Design review of a minibinder against a Flavobacteriaceae BLUF domain-containing protein

Target sequence: MLKTICYKSQTNPVLTLIDFEALFNQTQQKNNNNNITGVLVNKNDIFFQILEGDSILLDAVYEKIKKDHRHSKITELLNKPIKQVCFKSFDIGYSVINDTETLYSLHRFVKTLQDNNIENSDFFFKIIESLLYEN

Starting binder sequence: QVIKRFNIENPNDVANFFREKGLMFFAAADGDKIYFLAFPKDSKKGKDYHYIYDLEKKILEEIQ

Computed backbone of the complex, before any changes:
């Protein structure tokens, strides 16, 4: 059974630029190797993540994410079964976004998904929009 | 609507098509369609390109 898990959290303020880069590379590599698709967004002191994949695997990964000291104050935004994954994997099915210009590209992409009534796209669009324009 | 059409047998060839042009991309699937947004690695110069790949017809279409 496939599911999606979506959350946001606060980055640990002690993380250095090198710590962020290591986290991003590890996350992308592990998720791609495990057939987990989605995105990790870092904007200011916030992480936002979309995870898609096998339900049993995602639950185990999410428990590890909840215990990760590199962030805190995790807010679960979505955790439900899905009929199919939204973010398609080709070589890179999991994306890490840590700059504003790429976040604008993601925003435009999810707008296209919303216009085509893709499952959960309205929810994703609203969250990404708030990340771009929040104070 | 449709600006350009390509016959592409394998969806992985779509990913290679973007990489050869120096484009990053997001991809999302819904049924027999894959939606792409392709954008330059230097997003400051970027125009985004929207594509839909039909898995059944094996056609990639650029959409305005």
């Amino acid at each position: 059974m496939l599911k999606t898990i979506c959350y946001k959290s606060q980055t640990n303020p002690v993380l250095t630029l090198i710590d962020f880069e290591a986290l991003f590379n590890q996350t992308q590599q592990k998720n791609n190797n495990n057939n987990i698709t989605g995105v990790l967004v870092n904007k200011n002191d916030i992480f936002f993540q979309i995870l898609e994949g096998d339900s049993i695997l995602l639950d185990a990964v999410y428990e590890k994410i909840k215990k990760d000291h590199r962030h805190s104050k995790i807010t679960e935004l979505l955790n439900k079964p899905i009929k199919q994954v939204c973010f398609k994997s080709f070589d890179i099915g999991y994306s890490v976004i840590n700059d504003t210009e790429t976040l604008y590209s993601l925003h435009r992409f999810v707008k296209t998904l919303q216009d085509n009534n893709i499952e959960n796209s309205d929810f994703f669009f609203k969250i990404i929009e708030s990340l771009l324009y929040e104070n | 609507q449709v600006i350009k059409r390509f016959n592409i047998e394998n969806p992985n060839d779509v990913a290679n098509f973007f990489r050869e042009k120096g484009l990053m991309f997001f991809a999302a699937a819904d049924g027999d369609k894959i939606y792409f947004l392709a954008f330059p690695k230097d997003s400051k110069k970027g125009k985004d390109y929207h594509y839909i790949y039909d898995l059944e017809k094996k056609i990639l279409e650029e959409i305005q």

The target is a BLUF domain-containing protein from Flavobacteriaceae. Its site includes a loop running from Gln84 to Asp91 and a helical face from Thr102 to Asn116. The 64-residue starting binder pairs its second strand with the loop's backbone, surrounds the target's Phe90 with nonpolar side chains, and lays its sheet against the helical face. All structures here are model-generated, and all effects on binding are predicted from them rather than measured. Each round makes one substitution in the current lead, the best design up to that point.

The first round tests His50Leu, which ranks higher for predicted binding than the starting design and becomes the current lead. On the binder's fourth strand, histidine hydrogen-bonds to the target's Thr112, whereas leucine rests against it, plausibly suiting the threonine's methyl group. Other contacts shift too: binder Tyr35 gains a hydrogen bond to target Asn116, while binder Ala29 loses its backbone pairing with target Cys86.

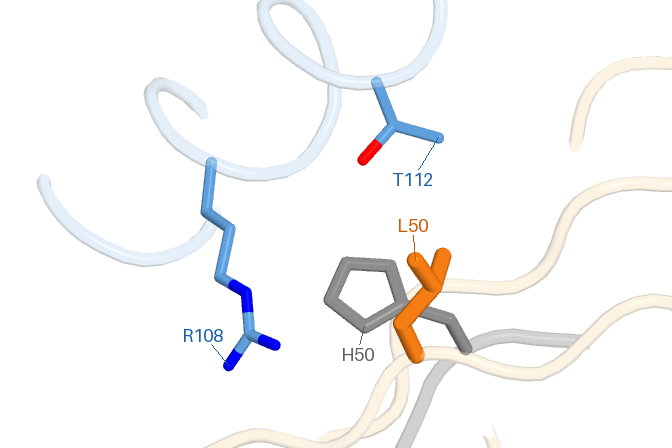
His50Leu beside target Arg108 and Thr112, with the old side chain in gray, the new one in orange and target residues in blue. In every panel, a dashed line is a polar contact in that particular model; the text counts only contacts that most of the models share.

For the Ala29Gln variant, the interface is predicted to bind far better, and the substitution is carried forward. This second-strand position already has a backbone hydrogen bond to the target's Gln84. Glutamine keeps it, lies along target Lys88 and hydrogen-bonds to that residue. The gain probably comes from a neutral amide that can reach the lysine, as alanine's methyl cannot.

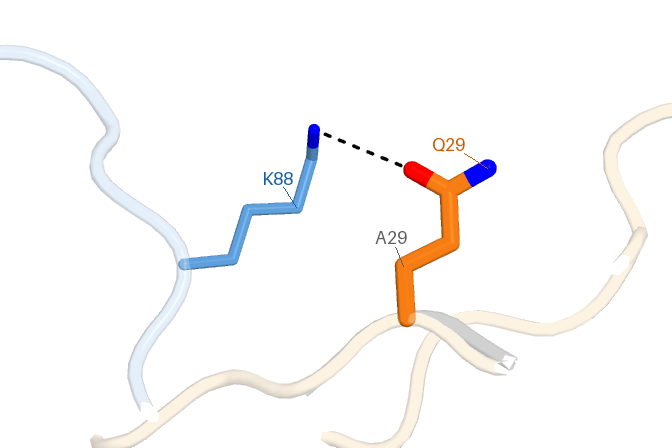
Ala29Gln beside target Lys88.

At the same position, Gln29Arg makes the binder's computed binding far worse, so glutamine stays. Arginine gives up the hydrogen bonds to target Gln84 and Lys88 and only grazes Gln84 and Val85. Repulsion between its positive charge and the lysine's is a likely cause.

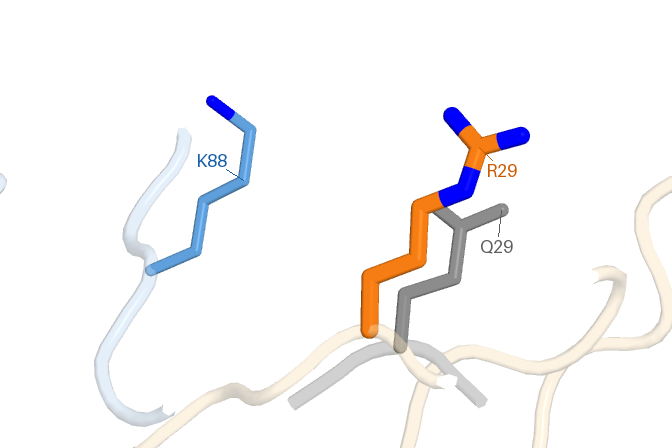
Gln29Arg beside target Lys88.

Consider Leu50Phe, which is expected to weaken binding greatly and is not kept. The ring still meets the target's Thr112 and also reaches Arg108, but binder Gln29 and Ile34 stop packing against target Lys88, and binder Tyr35 loses its hydrogen bond to target Asn116. With both histidine and phenylalanine trailing leucine, a rigid ring here may seat the sheet less well.

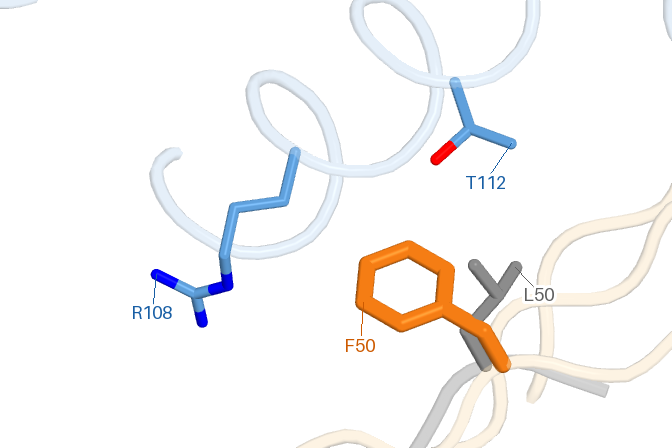
Leu50Phe beside target Arg108 and Thr112.

Benchmarked against the current lead, Ala27Ser ranks lower for predicted binding and is set aside. Like alanine, serine at this second-strand position pairs with the backbone of target Lys88 and touches Phe90, and it adds another hydrogen bond to the Lys88 backbone. That bond may not repay the cost of stripping water from a hydroxyl beside a nonpolar ring.

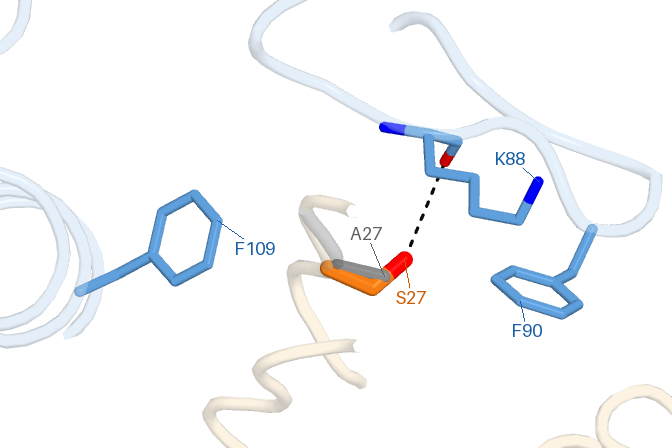
Ala27Ser with target Lys88, Phe90 and Phe109.

With Gln29His, the modelled interface binds far worse, and the current lead is unchanged. Histidine still leans on the target's Lys88 but lacks glutamine's hydrogen bonds to Lys88 and Gln84. Together with the alanine and arginine results, this suggests that the position needs a flexible, neutral hydrogen-bonding partner for the lysine.

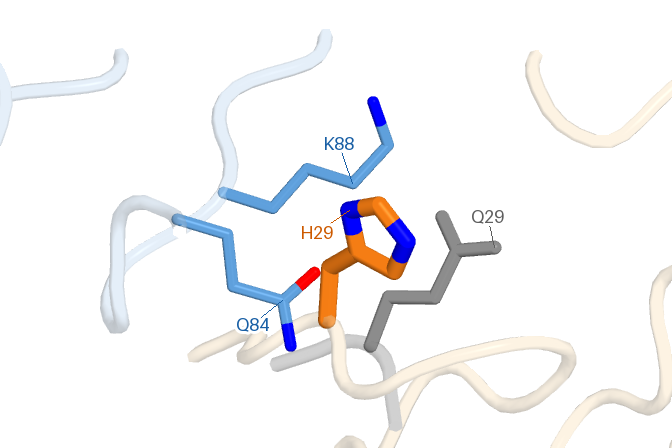
Gln29His beside target Gln84 and Lys88.

Phe39Thr leaves the binder with far weaker predicted binding and is dropped. On the third strand, phenylalanine covers Thr102 and Ser105 of the target's helix, while the shorter threonine hardly reaches Ser105. The loss of that broad nonpolar surface probably loosens this end of the interface.

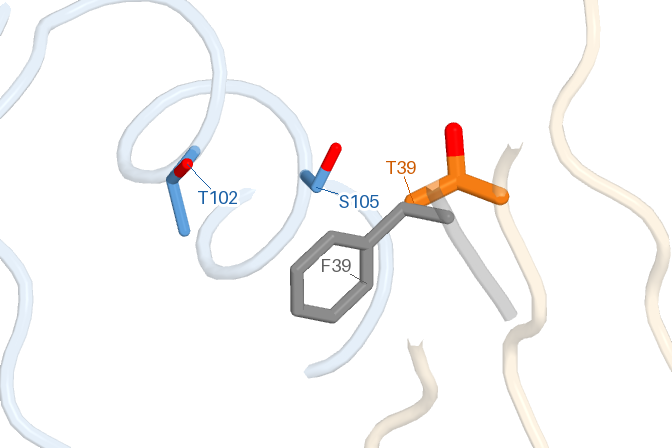
Phe39Thr beside target Thr102 and Ser105.

Next comes Asn12Ile, which sharply worsens computed binding and is not adopted. Asparagine, in the binder's first helix, only brushes the target's Phe90, and isoleucine makes no consistent contact with the target. Binder Ile34 also parts from target Lys88, but these small changes do not explain so large an effect.

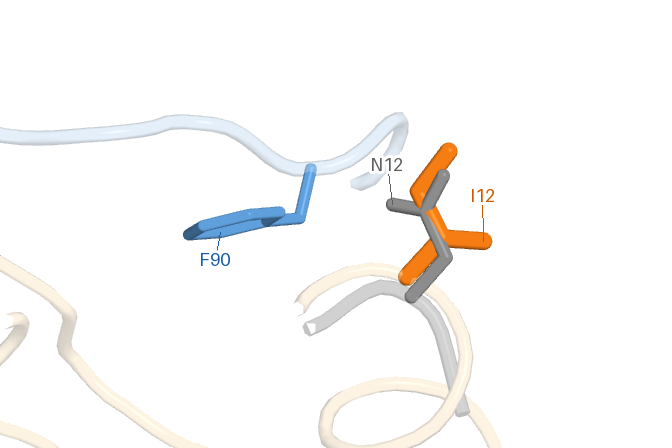
Asn12Ile with target Phe90.

Compared with the current lead, Tyr35Phe ranks higher for predicted binding and joins Leu50 and Gln29 in the design. The third-strand tyrosine contacts the target's Thr112, Asn116 and Ile118 and hydrogen-bonds to Asn116. Phenylalanine retains only the packing against Thr112 and Asn116, so the contacts alone do not account for the gain. Possibly the hydroxyl costs more to bury than its hydrogen bond returns.

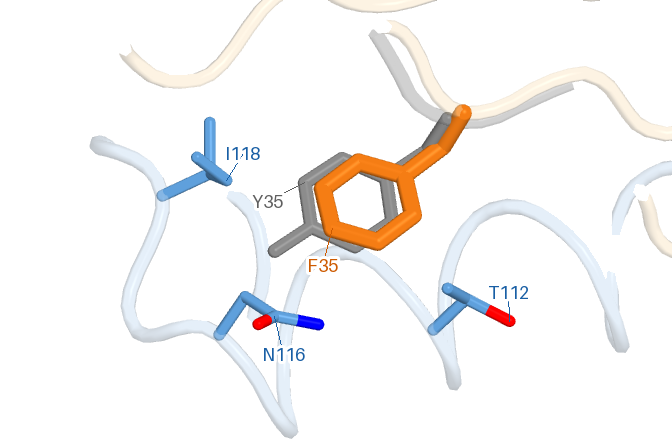
Tyr35Phe with target Thr112, Asn116 and Ile118.

For the Phe39Tyr variant, binding is predicted to be far worse, so phenylalanine remains. Either ring lies against the target's Thr102 and Ser105. Elsewhere, however, binder Phe26 parts from target Phe87, binder Phe35 from target Thr112, and binder Gln29 loses its backbone hydrogen bond to target Gln84. Accommodating the added hydroxyl may shift the sheet.

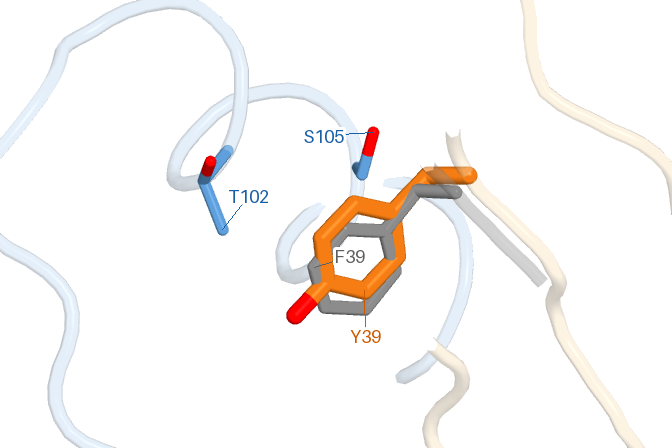
Phe39Tyr beside target Thr102 and Ser105.

Ile34Gln makes the binder's modelled binding worse and is left out. From the third strand, isoleucine touches both Lys88 and Phe90 of the target. Glutamine keeps only Phe90, and binder Pro11 loses contact with that ring. A branched nonpolar side chain seems a better wall for the pocket around Phe90 than an amide.

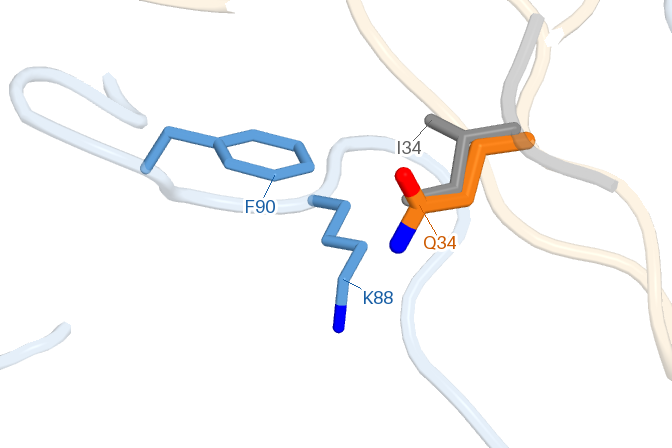
Ile34Gln beside target Lys88 and Phe90.

Take Leu37His, which is expected to weaken binding and is not retained. Both side chains reach from the third strand to the target's Ser105, Arg108 and Phe109, so the local contacts offer no explanation, although binder Ala15 loses touch with target Phe90. The more polar histidine may simply be a poorer neighbor for Phe109.

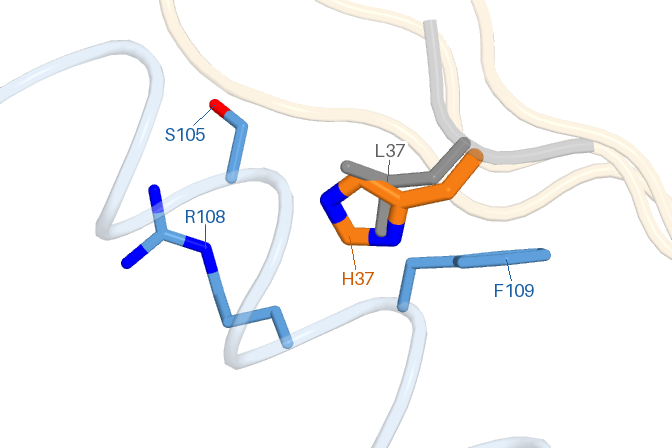
Leu37His with target Ser105, Arg108 and Phe109.

Set against the current lead, Asp48Trp ranks far lower for predicted binding and is discarded. Aspartate, in a binder loop, forms a hydrogen bond with the target's Ser105 and a salt bridge with Arg108. Tryptophan merely lies against the arginine, and its bulk apparently cannot replace those polar interactions.

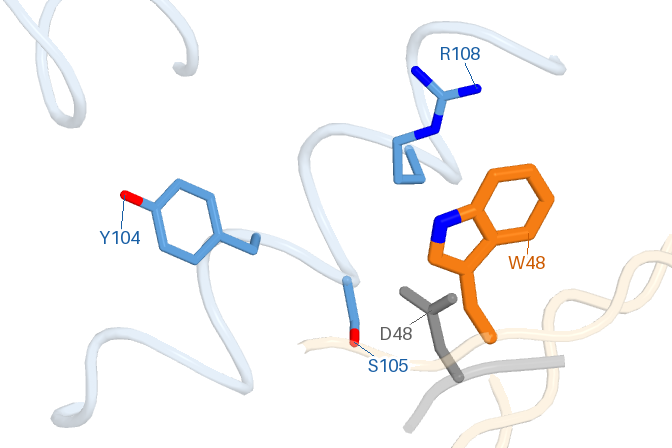
Asp48Trp with target Tyr104, Ser105 and Arg108.

With Asp48Gln, the computed interface also binds far worse, and aspartate stays. Glutamine keeps a hydrogen bond to target Ser105, rests against Ser105 and Arg108, and forms a backbone hydrogen bond with Arg108, yet it cannot make the salt bridge. Both replacements remove the negative charge, which points to charge as the important feature, though both also separate binder Phe35 from target Thr112.

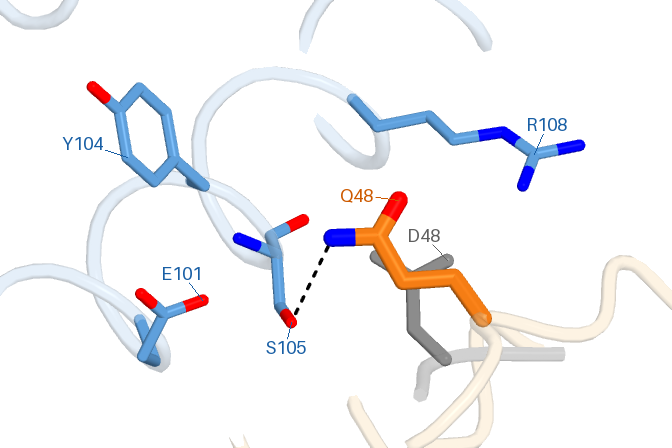
Asp48Gln with target Glu101, Tyr104, Ser105 and Arg108.

Ala28Lys makes predicted binding far worse and is rejected. The second-strand alanine tucks against the target's Phe109 and Leu113. The lysine variant cannot be placed reliably on the target, so its contacts are unknown. A long, charged side chain probably does not fit this close hydrophobic spot.

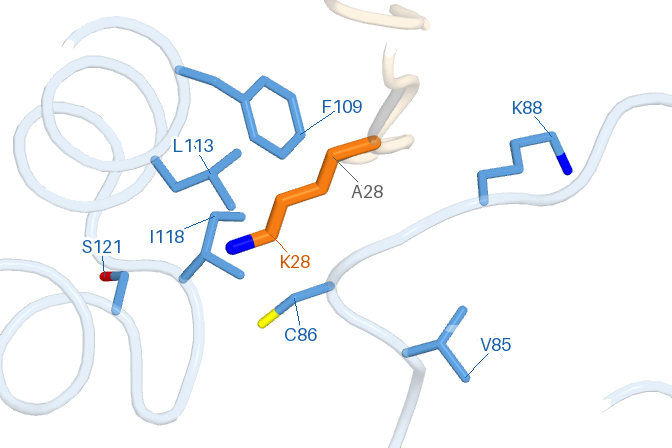
Ala28Lys laid onto the earlier design's pose, with target residues including Cys86, Phe109, Leu113 and Ile118.

Consider Phe36Asp, which is expected to worsen binding greatly and leaves the current lead in place. Phenylalanine on the third strand meets the target's Phe90, whereas the aspartate variant yields no trustworthy model of the complex. Trading an aromatic partner for a charge likely spoils the pocket around Phe90, and it could also destabilize the binder's own fold.

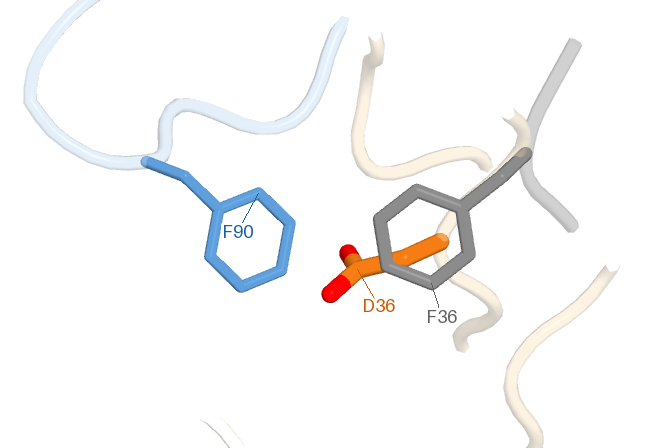
Phe36Asp laid onto the earlier design's pose, with target Phe90.

The best design overall is Ala29Gln/Tyr35Phe/His50Leu. It is predicted to bind far better than the starting design, and its interface is modelled with confidence.

Final binder sequence: QVIKRFNIENPNDVANFFREKGLMFFAAQDGDKIFFLAFPKDSKKGKDYLYIYDLEKKILEEIQ

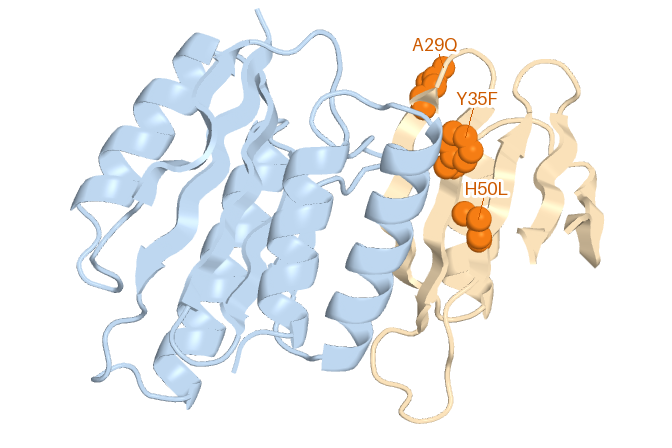
The whole final complex, with the target in pale blue, the binder in pale orange and the side chains changed by Ala29Gln/Tyr35Phe/His50Leu as orange spheres.

Along the target's loop, the predictions favor a binder strand that pairs with the Lys88 backbone through Ala27, with a neutral Gln29 hydrogen-bonding to the same lysine. They also favor a nonpolar pocket for target Phe90, built from binder Pro11, Ala15, Phe25, Ala27, Ile34 and Phe36. Binder Arg19, which forms a salt bridge with target Asp91, and binder Phe26, which spans loop and helix, are part of the interface but remain untested.

Along the target's helix, the predictions favor a small Ala28 against target Phe109 and Leu113, phenylalanine at binder positions 35 and 39, leucine at 37 and 50, and a negatively charged Asp48 facing target Arg108. On the binder, they disfavor polar or charged replacements at 27, 28, 34, 36 and 37, arginine or histidine at 29, tyrosine at 35 or 39, threonine at 39, a ring at 50, a neutral residue at 48 and, for unclear reasons, isoleucine at 12.